Substitutions in an antibody Fv against a Rufibacter sorting domain protein

The starting design was an antibody Fv that sat against a group of strands and adjoining loops on its target, the secretion system C-terminal sorting domain-containing protein from Rufibacter sp. DG15C. No binding was measured, and all structures and outcomes came from computational prediction.

Target: MKHFILLVVVCLSFYQLPAQVRKTAPLPTDLKADAKTEAEPLTVSVFPNPTNGVINISLEGFEGKKTDLRIMNVIGNIVYREVVYDPSNHFVKSVDLNKLAKGLYYVKLDAEEYSEVRKVILR

Starting design: VH: EVQLVESGGGLVQPGGSLRLSCAASGFTVKYSHMHWVRQAPGKGLEWVAYIHPVISFTYYADSVKGRFTISADTSKNTAYLQMNSLRAEDTAVYYCARGNDDEEDPGDQIAYWGQGTLVTVSS VL: DIQMTQSPSSLSASVGDRVTITCRASQSIGNSLAWYQQKPGKAPKLLIYSASTLQSGVPSRFSGSRSGTDFTLTISSLQPEDFATYYCQQVYRLPFTFGQGTKVEIK

Folding the sequences together gives this model.
């Protein structure tokens, strides 16, 4: 009980992976100064596509943005959902689709005002 | 045979509204990628809006965001474009289009186009 | 947004000529590029998808290729029915932007 609660609190405090990367990102001023080259766009990559079973969903620039990730089949049923409350600036999620029927799926991302959908082909 | 028939175009004053309809046959709008694409007289193609009804996803070009609403009535197999706060630069032929559901290609190229309906916004 | 820079804006050619039209994406889009032909008063017609795959019913004189973010539509021997305006479109991520178009005219 105490250990489980402490583990949950620690995970929430430091994200799911190297928390020092997320909290130590000197992203604020220095990256903004460099990004007179312009604001870094929010980037979503889904790979491999087509896939034989596992996809990687890569989020760039989503640090601090609560992100709702859904994978849906062609009739709109959600086959995978994860809410990432505090993604790192270079967040990657691997999703195993091997037990799903072959065919077309949709990866839908919602983060604050950002929304995107990608077609993914499972072979 | 896939068909898309647009209607509802016409002459409207700036600040006015129109609703375009796209009656579809030969496929089911509910499960399809639907687009609106416009072309100002003598100009190139401009992508306008996207809907996928069953995944509850819509997306708009910045030039129309907040003024145009894409929707579908799946019981009538019909897509719509509600255009509000119309401006002179919205004058164009508006095409309804169906995106691709090919299981081998994740791209959303447009193989099926309607005939287009003309919207003229003139003071 | 992904910018599509198409060139030339117009060209004049004779029947039998080899015609090349280029399109450059402002960022990587993989092979998610389509080419369209449009004749006056008509809806666009899909020619090429996935950068190089010929749409069913399109003559084999049309071909597409990719080098990085540069895409090329080639007509190997121009025919009278090929005088039209051609557009590229990236179909990688929304908004699905078009190039500015290339008008192919008779010389």
């Amino acid at each position: 009980m105490k250990h489980f609660i402490l583990l949950v609190v620690v995970c929430l405090s430091f994200y799911q992976l190297p928390a020092q990367v997320r909290k130590t990102a000197p992203l604020p001023t220095d990256l903004k100064a460099d990004a007179k080259t312009e604001a870094e766009p929010l980037t979503v990559s889904v790979f491999p596509n087509p896939t034989n079973g596992v996809i990687n969903i890569s989020l760039e620039g989503f640090e601090g943005k609560k992100t709702d990730l859904r994978i849906m089949n062609v009739i709109g049923n959600i086959v995978y959902r994860e809410v990432v409350y505090d993604p790192s600036n270079h967040f990657v999620k691997s999703v195993d689709l091997n037990k799903l029927a072959k065919g077309l799926y949709y990866v839908k991302l919602d983060a604050e005002e950002y929304s995107e959908v990608r077609k993914v082909i499972l072979r | 045979e896939v068909q898309l028939v647009e209607s509802g175009g016409g002459l409207v004053q700036p600040g006015g509204s129109l609703r375009l309809s796209c009656a579809a046959s030969g496929f089911t709008v509910k499960y399809s990628h639907m687009h609106w694409v416009r072309q100002a007289p003598g100009k190139g193609l401009e992508w306008v809006a996207y809907i996928h009804p069953v995944i509850s996803f819509t997306y708009y070009a910045d030039s129309v965001k907040g003024r145009f609403t894409i929707s579908a009535d799946t019981s009538k197999n019909t897509a719509y474009l509600q255009m509000n706060s119309l401006r002179a630069e919205d004058t164009a032929v508006y095409y309804c289009a169906r995106g691709n559901d090919d299981e081998e290609d994740p791209g959303d190229q447009i193989a099926y186009w309607g005939q287009g309906t003309l919207v003229t916004v003139s003071s | 947004d992904i910018q599509m820079t198409q060139s030339p804006s117009s060209l004049s050619a004779s029947v039998g000529d080899r015609v090349t039209i280029t399109c450059r994406a402002s960022q990587s889009i993989g092979n998610s590029l389509a080419w369209y032909q449009q004749k006056p008063g008509k809806a666009p017609k899909l020619l090429i998808y996935s950068a190089s795959t010929l749409q069913s019913g399109v003559p084999s004189r049309f071909s597409g290729s990719r080098s990085g973010t540069d895409f090329t539509l080639t007509i190997s021997s121009l025919q009278p029915e090929d005088f039209a305006t051609y557009y590229c479109q990236q179909v990688y991520r929304l908004p699905f932007t078009f190039g500015q178009g290339t008008k192919v005219e008779i010389k």

Residues are numbered sequentially along each chain; binder residues carry VH or VL. In CDR-H1, VH Tyr31 rested on target Ile75, and VH His33 touched target Tyr106 and Lys119. CDR-H2 spread across the strands, from target Met72 and Tyr106 to Val117, while CDR-H3 ran beside target Lys119 and Ile121. In CDR-L3, VL Arg93 formed a salt bridge with target Glu116. Each mutant was built on and compared with the current lead, initially this design.

VH Y31M with VL Y92D was predicted to preserve affinity. Methionine lay against target Ile75 as tyrosine had, suggesting that either nonpolar surface could serve. VL residue 92 only grazed target Arg118 before and after, and VL Arg93 lost its salt bridge. Neither substitution was kept.

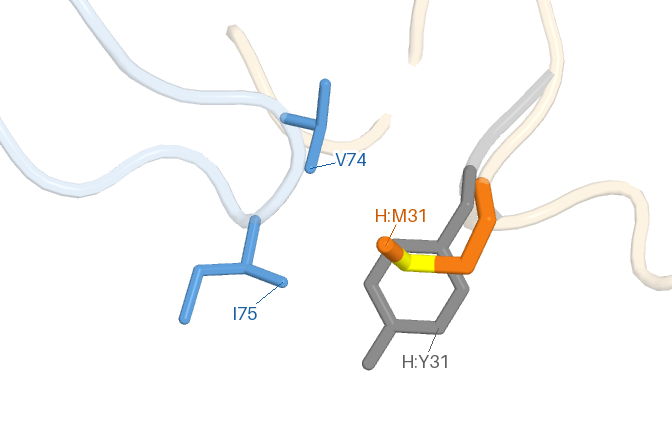
VH Y31M near target Val74 and Ile75, with the old side chain in gray, the new in orange and target residues in blue. Each close-up shows one of several predicted models, with close polar atoms joined by dashes; some don't hold up in repeat predictions, and the text doesn't count them.

The binder carrying VH G107Q, in CDR-H3, showed a predicted loss of affinity. The backbone hydrogen bond to target Lys119 survived, but glutamine added no contact and the binder shifted. The loop may depend on the small size or backbone freedom of glycine.

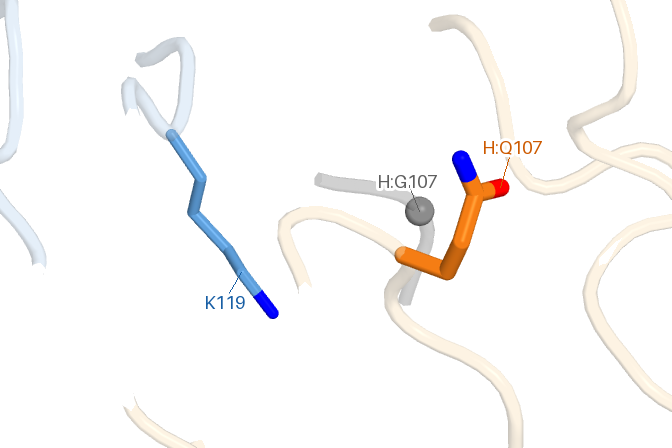
VH G107Q beside target Lys119.

The VH Y31S mutant showed reduced binding in the model. Serine made no stable contact with the target, probably being too short and polar to cover target Ile75 as tyrosine and methionine had.

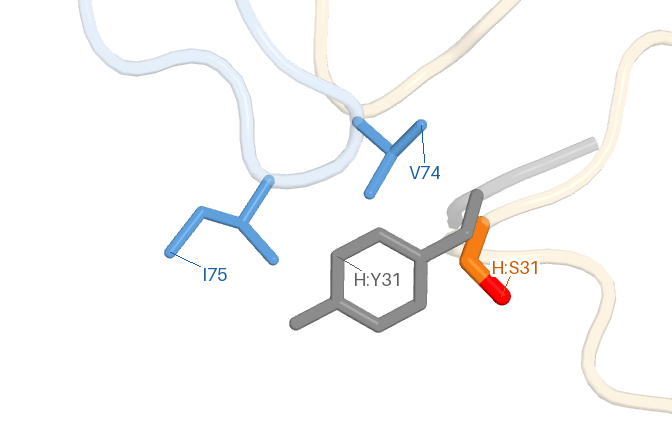
VH Y31S with target Val74 and Ile75.

VH H33E with VL Y92D made predicted binding stronger, and this mutant became the current lead. Glutamate retained the hydrogen bond to target Tyr106 and formed a salt bridge with target Lys119, against which histidine had only packed. VL Asp92 remained peripheral. The gain came despite losing the VH Asn100 backbone hydrogen bond to target Lys119 and the VL Arg93 salt bridge. The new charge pair was a plausible cause, although H33E was not tested alone.

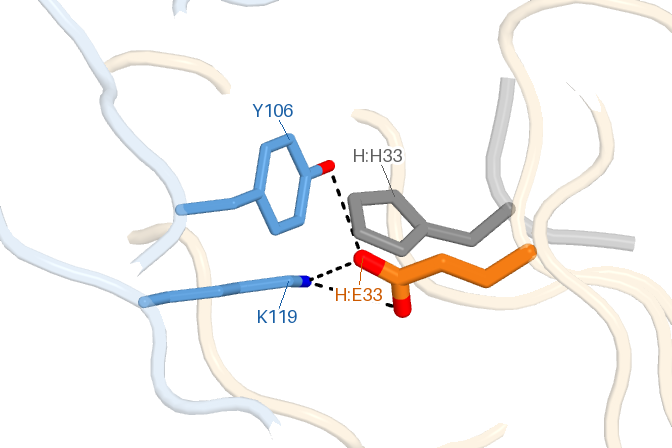
VH H33E with target Tyr106 and Lys119.

The modelled interface after VH F57V, in CDR-H2, was plausibly less stable. Phenylalanine had spanned target Lys108, Ser115, Glu116 and Val117, whereas the smaller valine reached only the first and last. The binder moved, bringing VH Tyr59 against target Val21 but breaking the hydrogen bond from VH Glu33 to target Tyr106.

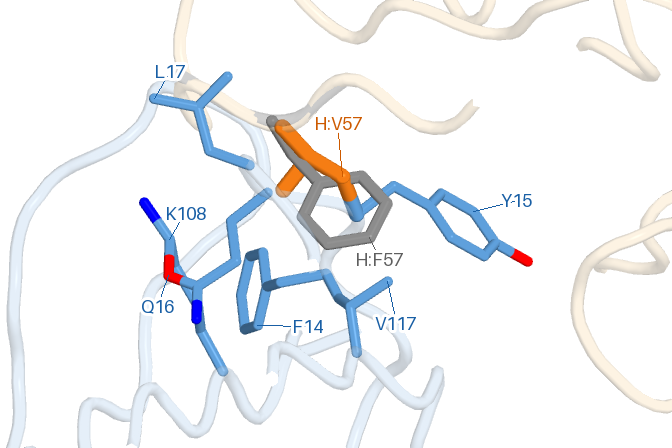
VH F57V with nearby target residues, including Lys108 and Val117.

VH P106S, in CDR-H3, was predicted to enhance affinity and was carried forward. Proline had packed against target Leu104 and Ile121. Serine kept the latter contact, touched target Lys119 and hydrogen-bonded to target Asn49, which a proline side chain cannot do. VH Glu103 also settled against target Val74. The added polar bond, perhaps with a less constrained loop, could explain the gain.

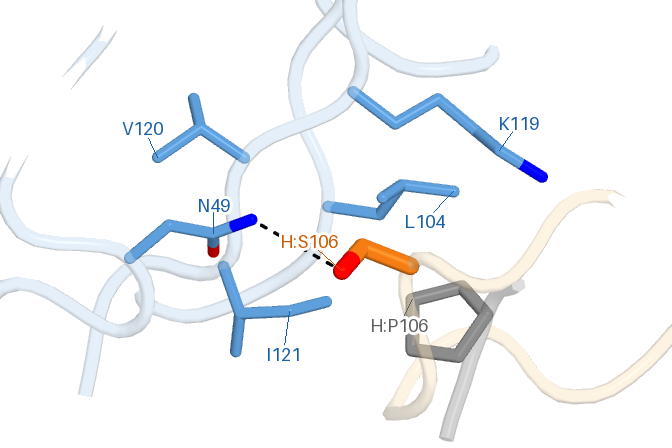
VH P106S among target Asn49, Leu104, Lys119 and Ile121.

The binder carrying VH Y59W showed no appreciable change in computed affinity and was not retained. Tyrosine had brushed target Ser115 from the edge of CDR-H2. Tryptophan shifted the binder and also reached target Glu116, but both contacts were marginal, so the larger ring apparently added little.

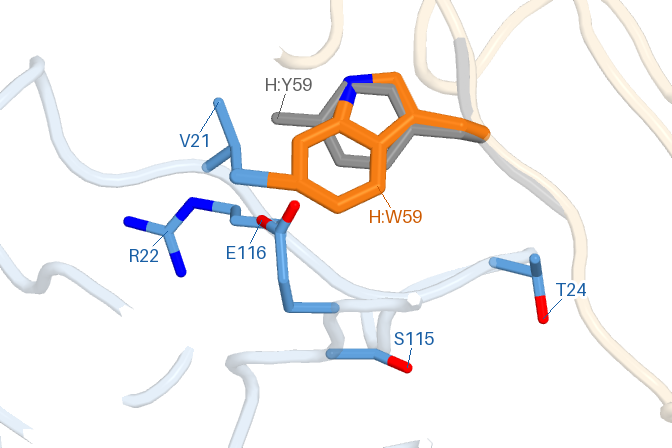
VH Y59W with nearby target residues, including Ser115 and Glu116.

The mutant combining VH E33K and VH F57K showed greatly reduced predicted binding. It could not be placed reliably on the target, so its contacts were unknown. The substitutions removed a salt bridge and a broad aromatic contact, and would have put positive charges near target Lys119 and Lys108. Repulsion was a plausible contributor, but the two effects could not be separated.

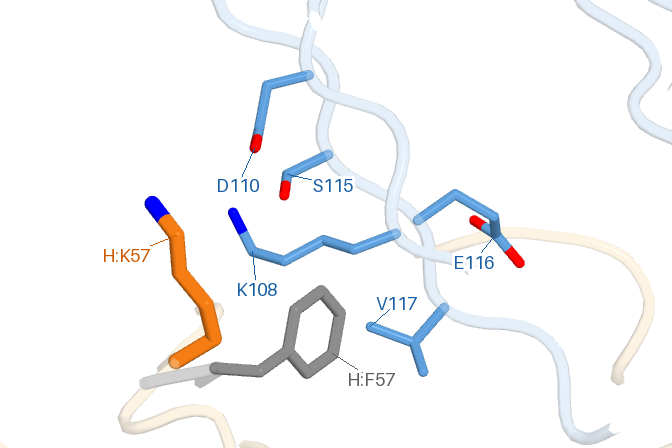
VH F57K with nearby target residues, including Lys108, Glu116 and Val117.

VH Y50W, in CDR-H2, made modelled binding weaker. Tryptophan pressed against target Val117, which tyrosine had only skimmed, and VL Arg93 gained contact with target Arg118. However, the binder shifted and VH Glu103 left target Val74. The extra bulk may have disturbed the wider fit.

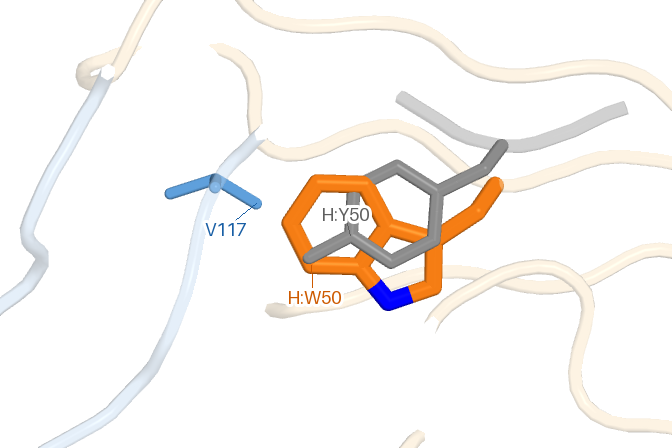
VH Y50W beside target Val117.

The predicted interface after VH F57N with VL R93N was plausibly much less stable. VH Asn57 kept only target Val117 from the patch that phenylalanine had covered. VL Asn93 hydrogen-bonded to target Arg118, replacing faint contacts with that residue and target Glu116. Loss of the ring was a likely contributor, given the F57V result, although the VL substitution may have shared the cost.

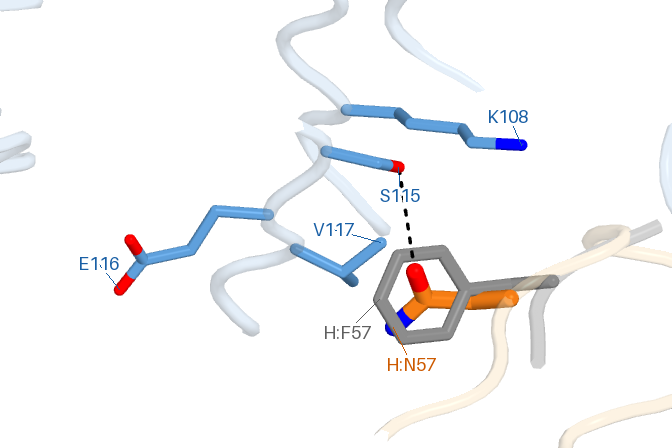
VH F57N with target Lys108, Ser115, Glu116 and Val117.

VL R93Y with VL L94M was predicted to leave affinity about the same, and neither was kept. Tyrosine packed against and hydrogen-bonded to target Glu116, while VL residue 94 still had no persistent contact. As the binder shifted, VL Asp92 gained a salt bridge and a backbone hydrogen bond with target Arg118, but VH Phe57 lost target Lys108. These changes may have offset one another.

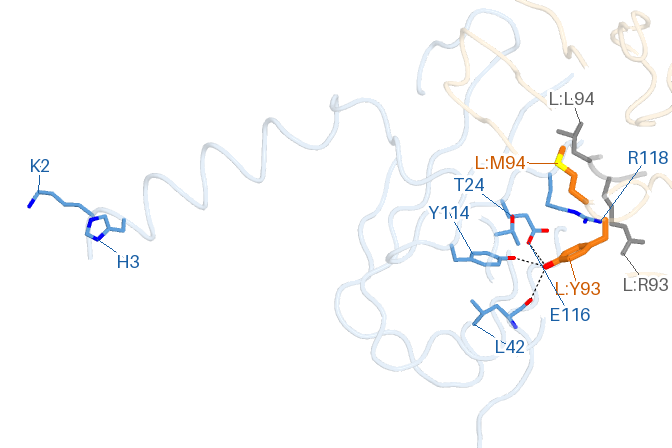
VL R93Y and L94M with nearby target residues, including Tyr114, Glu116 and Arg118.

The binder carrying VH G107A showed a loss of computed affinity. The backbone hydrogen bond to target Lys119 persisted, so the contacts did not explain the result. That even a methyl group was unfavorable supported a conformational role for glycine.

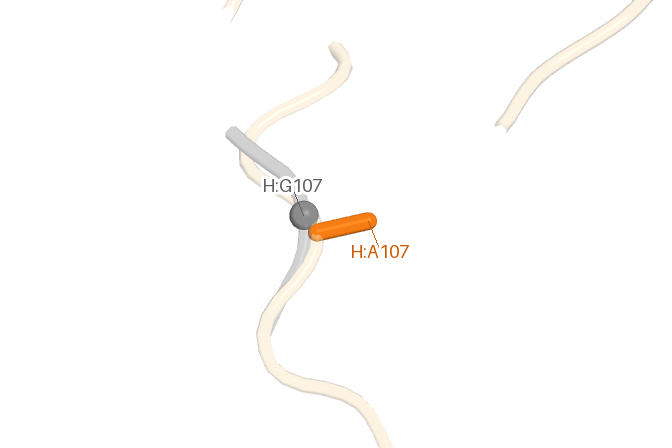
VH G107A, with no target residue close enough to be drawn.

The VH I55M mutant, altered in CDR-H2, showed reduced predicted binding. Methionine still touched target Met72 and Tyr106 and extended to target Val74 and Gly76. However, the binder moved, and the backbone hydrogen bonds from VH residues 55 and 56 to target Lys108 were lost, as was the bond from VH Glu33 to target Tyr106. VH Phe57 exchanged target Ser115 for Met72. The compact, branched isoleucine probably held the loop in better register.

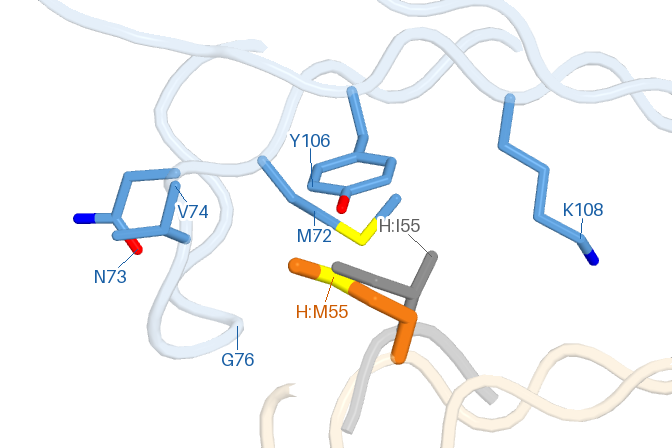
VH I55M among target Met72, Val74, Gly76, Tyr106 and Lys108.

VH G107Y with VL L94F made binding weaker in the model. Tyrosine kept the backbone bond to target Lys119 and added packing against target Ile121, while phenylalanine made fleeting new contacts with target Glu116 and Val117. The binder shifted, separating VH Ser106 from target Asn49 and Lys119, and VH Glu103 from target Val74. The result agreed with the other glycine replacements, although a VL contribution could not be excluded.

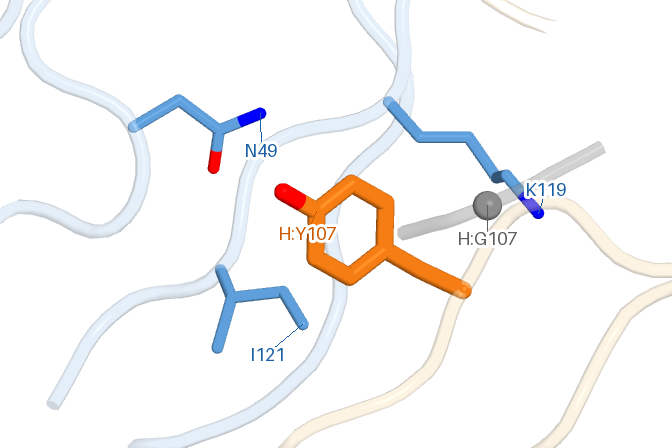
VH G107Y with target Asn49, Lys119 and Ile121.

The modelled interface after VH Y59K with VH S106N was plausibly as stable as before, and the current lead stood. Lysine turned a slight contact with target Ser115 into a hydrogen bond to its backbone. Asparagine reproduced the serine's bond to target Asn49 and its packing against target Lys119 and Ile121, suggesting that either small polar residue suited the site.

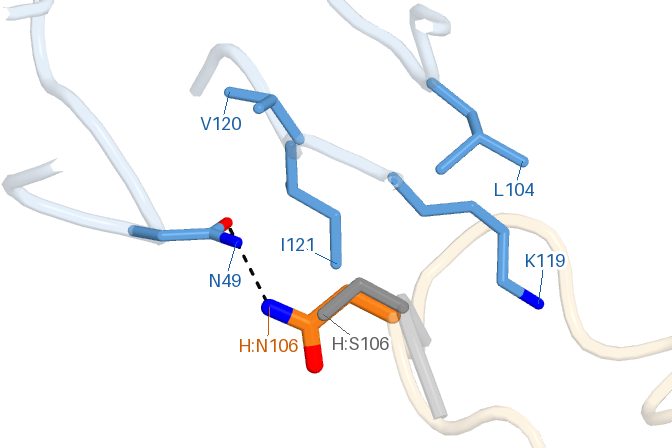
VH S106N among target Asn49, Leu104, Lys119 and Ile121.

VH E103G with VH D108N, both in CDR-H3, was predicted to enhance affinity, and the pair was adopted. Glycine gave up the contact with target Val74 and lay loosely near target Leu104 and Ile121. Asparagine replaced a salt bridge to target Lys119 with a hydrogen bond, and the binder shifted. These contacts did not readily explain the gain. Removing two charges from a very acidic loop may have eased internal repulsion or the cost of shedding water, but neither substitution was isolated.

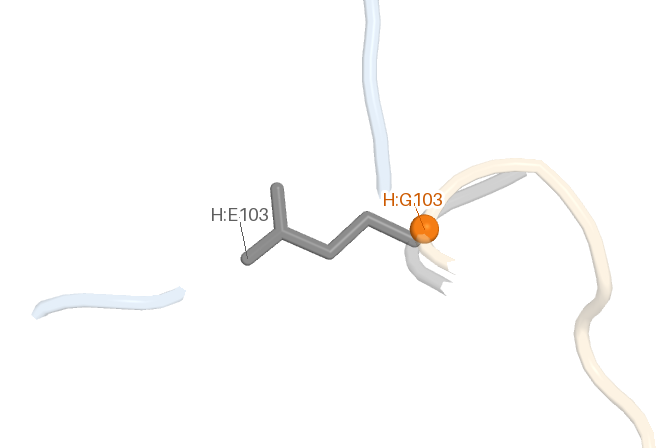
VH E103G, with no target residue close enough to be drawn.

This mutant was the best overall, carrying VH H33E, E103G, P106S and D108N and VL Y92D. Its interface was modelled with confidence, and its predicted binding was far better than that of the starting design.

Final design: VH: EVQLVESGGGLVQPGGSLRLSCAASGFTVKYSEMHWVRQAPGKGLEWVAYIHPVISFTYYADSVKGRFTISADTSKNTAYLQMNSLRAEDTAVYYCARGNDDGEDSGNQIAYWGQGTLVTVSS VL: DIQMTQSPSSLSASVGDRVTITCRASQSIGNSLAWYQQKPGKAPKLLIYSASTLQSGVPSRFSGSRSGTDFTLTISSLQPEDFATYYCQQVDRLPFTFGQGTKVEIK

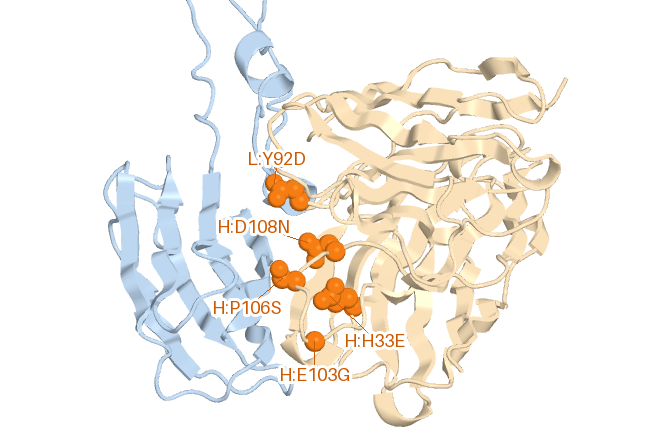
The final complex, with the target in pale blue, the binder in pale orange and side chains that differ from the start as orange spheres.

The predictions favored an interface carried by VH and organized around target Tyr106 and Lys119. The best design bridged these residues with glutamate at VH 33, supported by hydrogen bonds from VH His52 to the tyrosine and VH Asn108 to the lysine. Nonpolar contact was best supplied by a large side chain at VH 31 over target Ile75, isoleucine at VH 55 against target Met72 and Tyr106, and phenylalanine at VH 57 between target Lys108 and Val117. In CDR-H3, the model favored a small polar residue at VH 106 to reach target Asn49, glycine at VH 107, and the uncharged pair of VH Gly103 and Asn108.

The predictions argued against shortening VH 31 to serine, removing the ring at VH 57, adding a side chain at VH 107, placing lysines at both VH 33 and 57, and using tryptophan at VH 50 or methionine at VH 55. Extra contacts from VH 59 or VL 93 brought no net benefit in the mutants examined, and new packing was unfavorable when it came at the expense of the central hydrogen bonds.